Fitting a minibinder to a Pseudoalteromonas lipopolysaccharide biosynthesis protein

This site on a Pseudoalteromonas lipopolysaccharide biosynthesis protein posed a mixed chemical problem: aromatic side chains lay among charges of both signs, and covering the former risked stripping water from the latter. All structures and binding outcomes here were computed, with no affinity measurements behind them.

Target sequence: MKLNLTKNSWDSEFFGKPIYTLKLDGTESNQQAEPGALITAKIEGDDYAGIDRLNNLGFQLCEGEVSFIKRLGPVDTKLSIEKYKAKQSDIEKLEALCSGLYSQSRFRMPWFSPSERDAFYSLWIRKAVNGEFDDVCLTIQDNGIIKGFVSVKIHGDVAKIGLIGVNEQFQGQGIGKKLISLAEAYGALSNATLLSVATQSSNRLAMLLYSKSNFTIQNISYWFYKHAPF

Starting binder, 81 residues: MDFDLFDDFFGEDAERYREAYDIFERNADELIGLSREEKRRELRELLRAGERPELADDASIDRILDFYEFKSFYDLVNRQF

Here is the predicted structure of the unmutated complex.
Amino acid sequence: MKLNLTKNSWDSEFFGKPIYTLKLDGTESNQQAEPGALITAKIEGDDYAGIDRLNNLGFQLCEGEVSFIKRLGPVDTKLSIEKYKAKQSDIEKLEALCSGLYSQSRFRMPWFSPSERDAFYSLWIRKAVNGEFDDVCLTIQDNGIIKGFVSVKIHGDVAKIGLIGVNEQFQGQGIGKKLISLAEAYGALSNATLLSVATQSSNRLAMLLYSKSNFTIQNISYWFYKHAPF
Amino acid sequence: MDFDLFDDFFGEDAERYREAYDIFERNADELIGLSREEKRRELRELLRAGERPELADDASIDRILDFYEFKSFYDLVNRQF
């Protein structure tokens, strides 16, 4: 079977290097990857034939992804979360918090540099505050210091957490649980009936937090990467 | 899922914008490295030559470019399945 390679023009421009996606079951392509380009693949965790194929093609496992889901309960219709919404004046502080926060990421060495990783999450949090991708970014602050943040996008009846993070200075104080409660409130007030979140399989602490917060596992998948021959 | 994103973004205008977005997407590789203003200029000419010349105005072009940015970031975050 011929390989189905597609160049990710936007990704390649953003990261300043050629990046391709391989699909094992897509339309055939005669496109060859540029020498040294990054080739990425995402595959379902139970697709053993596809995983064996990626291994045989010389791909390396980069990271696992575990998605979680929970049902949302009723919310007080008089509840307001407006005071938790991040403002444009919070963007620089939020970008600074994202720097180095996501060390467990598919955007890791040797595939991506720390600066490339941080640029990606910095762009995401900025878009979230501005409503340009996620609908909203919610924060817990104290005396102008951001203790944590969570971004949410409503898609149909599902509220999806995009980014969630706790300021390192405030870890171990239940901030993660409070951020989940804020996301639940936003989702319920937006008429969502489900809340979802994904994390990396290397992030045991996040998975414990979600399990203790009445989430159940929805899906498991793997990221596989390869550099095209020179 | 990509169709859901398109319909959600454009709403009742989705049918009107689908052909225009297809024109942009077919040319995206040549356009992506250009400045925003250069992208507007090139897309304007492509739309004037195509089936939807009535969308060759700055507001409509900006909607097309904004959706491209949104979908491209969505695909990066979620990766194609």

The binder met the target mainly through its fourth helix. Each variant was compared with its parent, the best design up to that point. Replacements always refer to the binder.

The first variant was D29->S/Y74->A/F81->L. Binder D29 had hydrogen-bonded to target S9, while Y74 and F81 rested on target F133 and K42. Binding was predicted to be poorer. Serine made no steady contact, alanine still met F133, and leucine only grazed target K23 and K42. The lost bond or the smaller side chains could each have contributed.

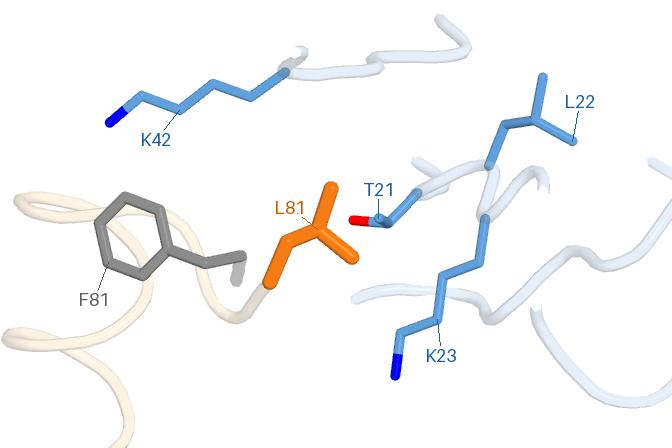
F81->L near target T21, L22, K23 and K42, with the old side chain gray, the new one orange and target residues blue. Here and below, any dashes link polar atoms that lie close in one sampled model; some don't hold up in repeat predictions, and the text doesn't count them.

V77->I enlarged a valine that sat against target F120, W124 and F133. This variant was modelled to bind about as well as the parent. Isoleucine kept the same partners, suggesting that the aromatic patch could accept an extra carbon without rewarding it.

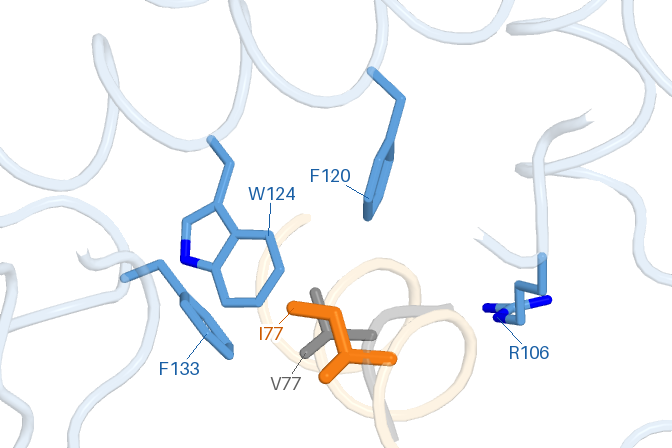
V77->I with target R106, F120, W124 and F133.

In L5->Q/E69->Q/N78->S, binder L5 had brushed target H155, E69 had packed against and hydrogen-bonded to target W10, and N78 had bonded to target K42 and K160. Predicted binding was far weaker than the parent's. No reliable bound arrangement emerged, so the contacts could not explain the loss.

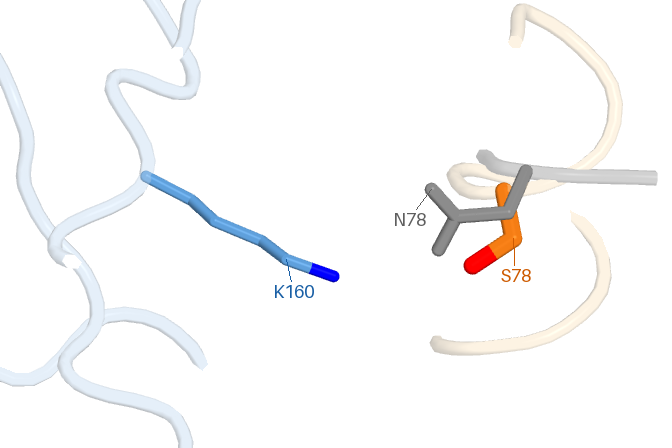
N78->S beside target K160.

E69->D/S72->G/R79->E altered two residues lying on target W10 and an arginine that paired with target D11 and lay against W223. The computed hold was neither firmer nor looser. Aspartate kept the W10 hydrogen bond and gained a salt bridge to target K127, glycine made little contact, and glutamate stayed on W223. New bonds elsewhere, including two to target E13, may have offset the lost D11 pairing.

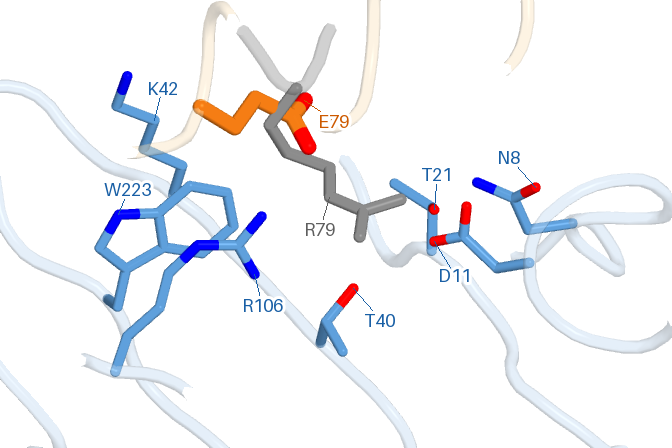
R79->E among target D11, K42, R106 and W223.

D8->E lengthened an acidic side chain that had no steady target partner. The binder was expected to engage as tightly as its parent. Glutamate just reached target H155, apparently too lightly to matter.

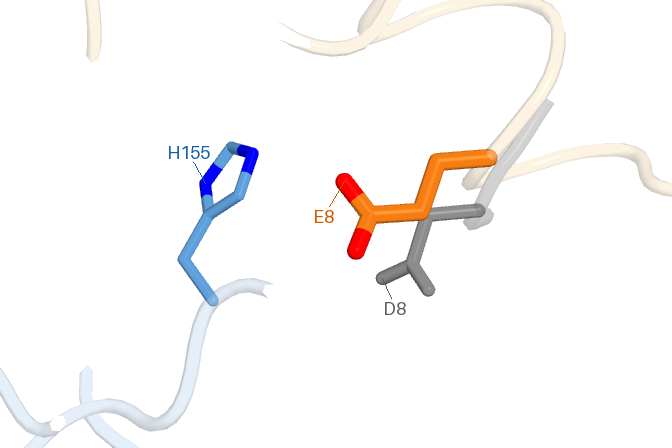
D8->E beside target H155.

Y74->W put a larger ring where tyrosine had rested on target F133. Binding was predicted to be comparable. Tryptophan also covered target K153 and H155, while a backbone bond to target K42 passed from binder N78 to R79. There seemed to be room here, but little to gain by filling it.

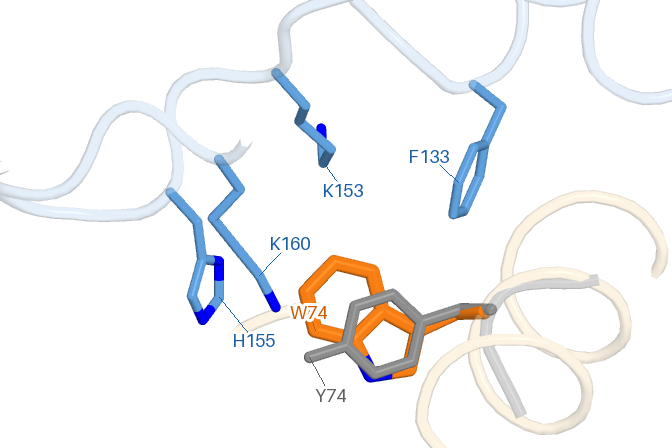
Y74->W with target F133, K153, H155 and K160.

I32->E charged a loop position that had packed against target S9, W10 and E13. The variant was modelled to bind about as well. Glutamate formed a salt bridge with target K7 and lay against S12 and E13, while binder D29 switched from S9 to K7. Polar pairing plausibly made up for lost hydrophobic contact.

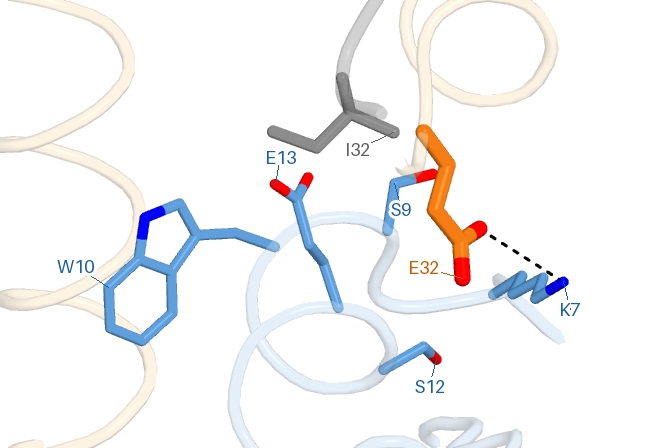
I32->E with target K7, S9, W10, S12 and E13.

V77->Q placed an amide where valine had met target F120, W124 and F133. The models suggested weaker binding than the parent's. Glutamine gained a backbone bond to target K42 but lost F133, and binder L76 came off target F15. Since isoleucine had been tolerated, this aromatic patch probably preferred a nonpolar partner.

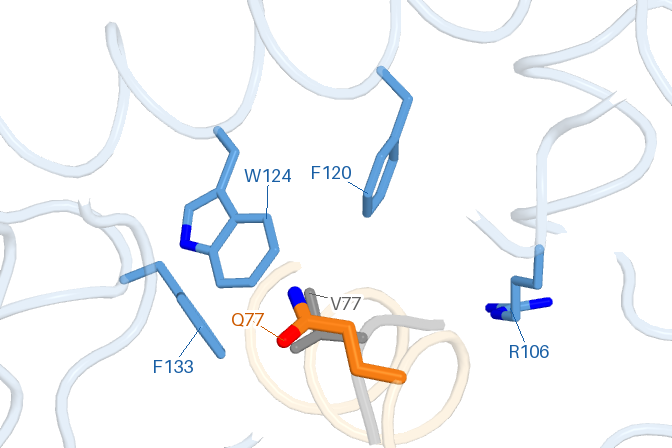
V77->Q with target R106, F120, W124 and F133.

E42->F replaced a glutamate in the binder's third helix that had no steady contact with the target. The predicted hold was firmer, and this variant became the parent. Phenylalanine made no steady contact either, although binder D29 gained a salt bridge to target K7 and I32 left target W10. An indirect effect on the binder's own packing was possible, but the contacts did not establish a cause.

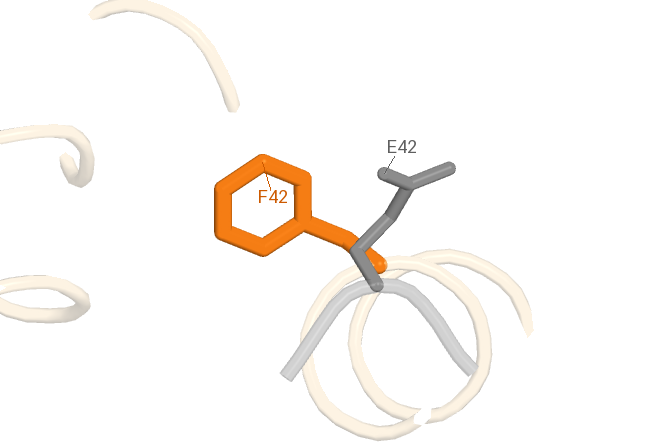
E42->F, with no target residue close enough to be drawn.

G33->Y added a ring to a loop glycine whose backbone bonded to target E13 in the new parent. This binder was expected to engage far less tightly. Tyrosine lay against E13, but the backbone bond vanished, as did the salt bridge from binder D29 to target K7. The loop may have needed glycine's small size or unusual backbone freedom.

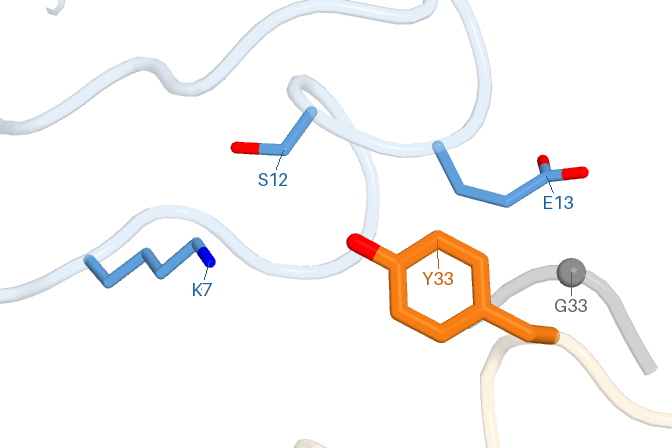
G33->Y near target K7, S12 and E13.

D8->E was then tried on the F42 parent, where aspartate lightly touched target H155. Binding was predicted to be comparable. Glutamate now hydrogen-bonded to the histidine, but such a bond competes with water and evidently added little.

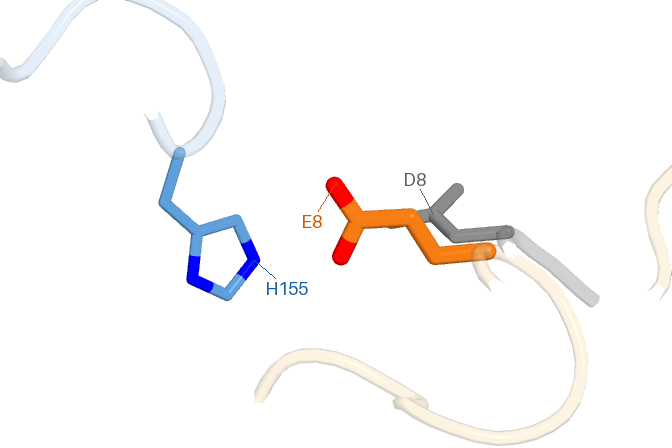
D8->E and target H155.

F3->Q/I32->V/Q80->Y changed two binder residues without steady target contacts, plus the isoleucine lying on target S9 and E13. The variant was modelled to bind worse. Glutamine found no partner, valine kept both of isoleucine's, and tyrosine reached target K42. The contacts gave no clear reason for the decline.

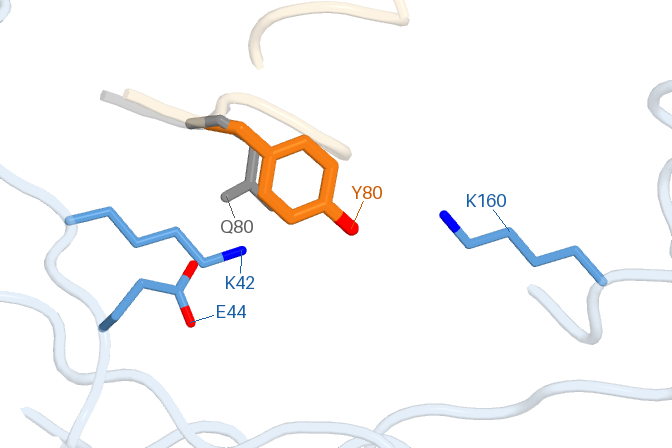
Q80->Y near target K42, E44 and K160.

In E25->K/N78->H/F81->Y, binder E25 had no steady partner, N78 bonded to target K160, and F81 lay on target K42 and I43. Predicted binding was about as strong as the parent's. Lysine stayed out of contact, histidine made a backbone bond to K42, and tyrosine moved onto target T21 and K23. The binder's tail seemed able to settle in more than one way.

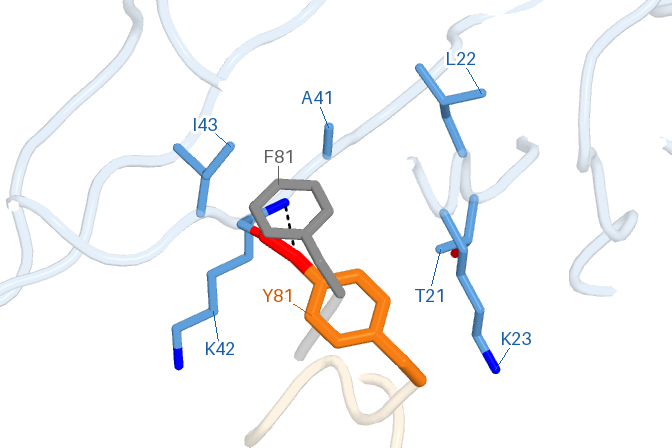
F81->Y near target T21, K23, K42 and I43, with the old binder laid onto the new pose.

F70->W/Y74->L/V77->F changed three residues that shared target F133; F70 also touched target K153, and V77 touched F120 and W124. The computed hold was far looser. All the aromatic partners remained, and only the K153 contact disappeared. Poor fit of the larger rings was a plausible cause, though none of these replacements was tested alone.

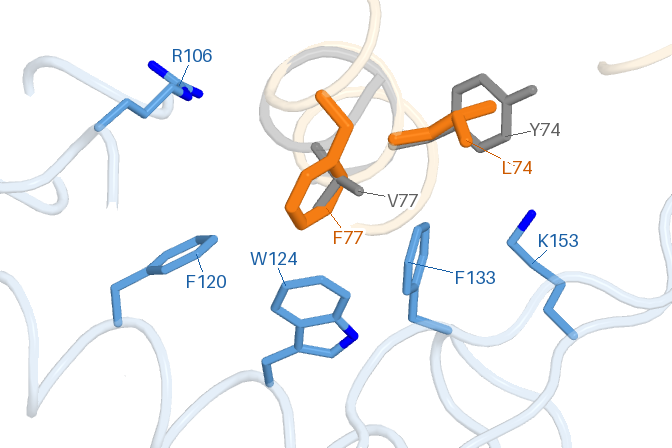
V77->F and Y74->L with target F120, W124, F133 and K153.

D8->E/Y74->W/V77->I combined replacements at a residue grazing target H155, one resting on F133, and one meeting F120, W124 and F133. The binder was expected to engage as tightly as its parent. Glutamate still only grazed the target, tryptophan spread onto target K153, H155 and K160, and isoleucine lost F120. Three individually neutral changes had not summed to a gain, and the parent still carried only E42->F.

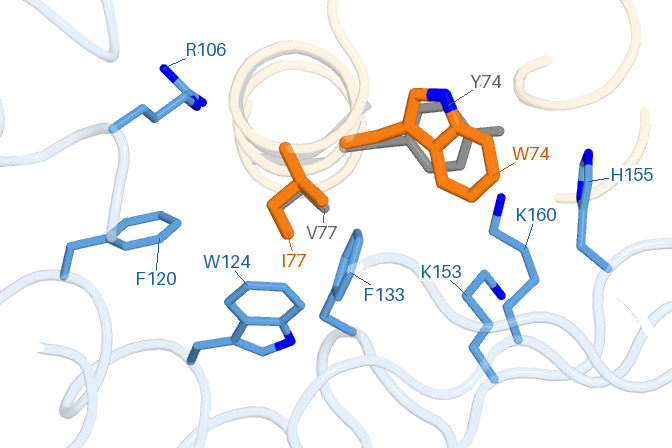
V77->I and Y74->W with target F120, W124, F133, K153, H155 and K160.

In D8->E/A28->Y/R79->G, binder D8 and A28 had only brushed target H155 and S9. R79 had paired with target D11 and lain on W223, but also sat near the positive charge of target R106. Binding was predicted to be better, and all three replacements were carried forward.

Glutamate bonded to H155, and tyrosine packed against target S9, W10 and E13 while hydrogen-bonding to E13. Glycine gave up the salt bridge but removed the like-charge pairing. Since D8->E alone had been neutral, the new ring, the relief of repulsion, or both seemed the likelier source of the gain.

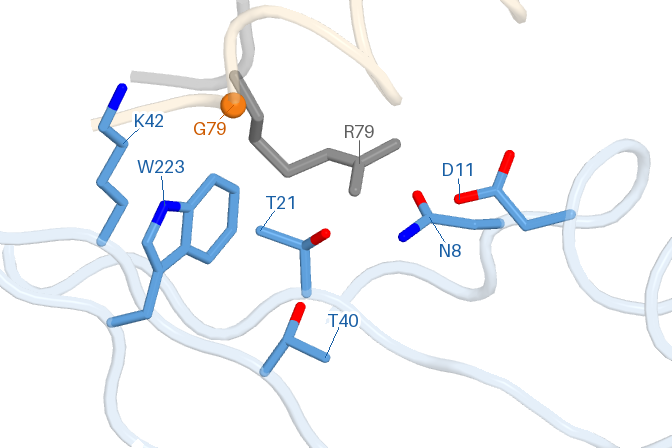
R79->G among target D11, T21, K42 and W223.

F3->Q/Y28->I/F70->I removed three rings from this parent: F3 lay on target H155, Y28 on S9, W10 and E13, and F70 on F133 and K153. The variant was modelled to bind worse. Glutamine lost contact, I28 kept only S9, and I70 scarcely reached target E132 and F133. Reduced coverage and the missing E13 bond were reasonable explanations, though their shares could not be separated.

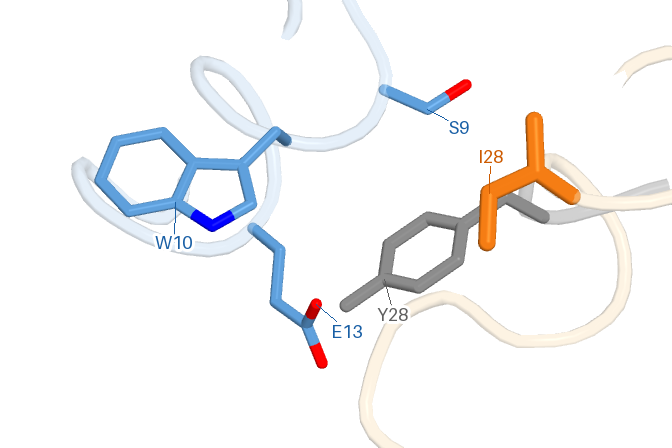
Y28->I with target S9, W10 and E13.

F73->A removed a ring surrounded by target W10, F120, L123, W124, K127 and F133. Predicted binding was far weaker than the parent's, and no dependable bound arrangement was found. A methyl group could hardly fill that space, so this single replacement pointed to F73 as a central anchor.

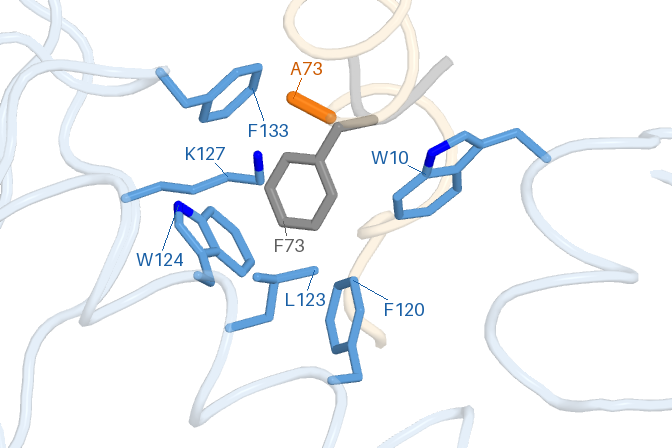
F73->A with target W10, F120, L123, W124, K127 and F133, the variant laid onto the earlier design's pose.

The best design overall carried D8->E/A28->Y/E42->F/R79->G. It was predicted to bind far better than the starting binder, with a confidently modelled interface.

Final sequence: MDFDLFDEFFGEDAERYREAYDIFERNYDELIGLSREEKRRFLRELLRAGERPELADDASIDRILDFYEFKSFYDLVNGQF

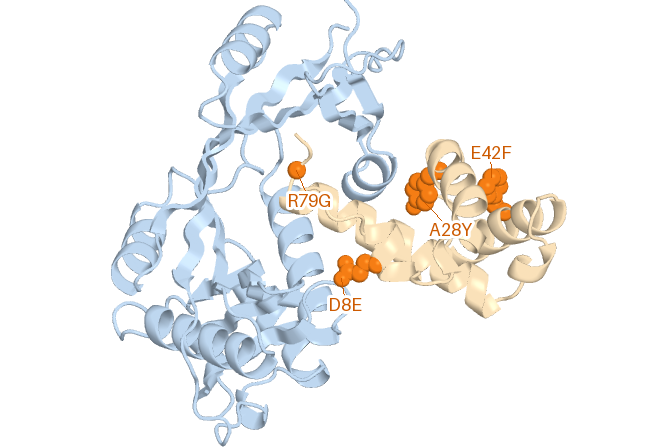
The final complex, with the target pale blue, the binder pale orange and side chains that differ from the start as orange spheres.

The predictions favored a hydrophobic face on the binder's fourth helix, with phenylalanine at 73 and a modest aliphatic residue, valine or isoleucine, at 77. Binder F70 and a tyrosine or tryptophan at 74 covered target F133. L76, never varied, lay against target F15, F107 and F120, while Y68, E69 and S72 met target W10.

Around that core, the favored design had glycine at 33 for a backbone bond to target E13, tyrosine at 28 across target S9, W10 and E13, and aspartate at 29 near target K7. Phenylalanine at binder 42 helped without steady target contact, and arginine at 79 appeared dispensable. The models argued against alanine at 73, glutamine at 77, tyrosine at 33, and reshaping 70, 74 and 77 together with larger rings at 70 and 77. Extra contacts at positions 8 and 74 brought no predicted gain by themselves.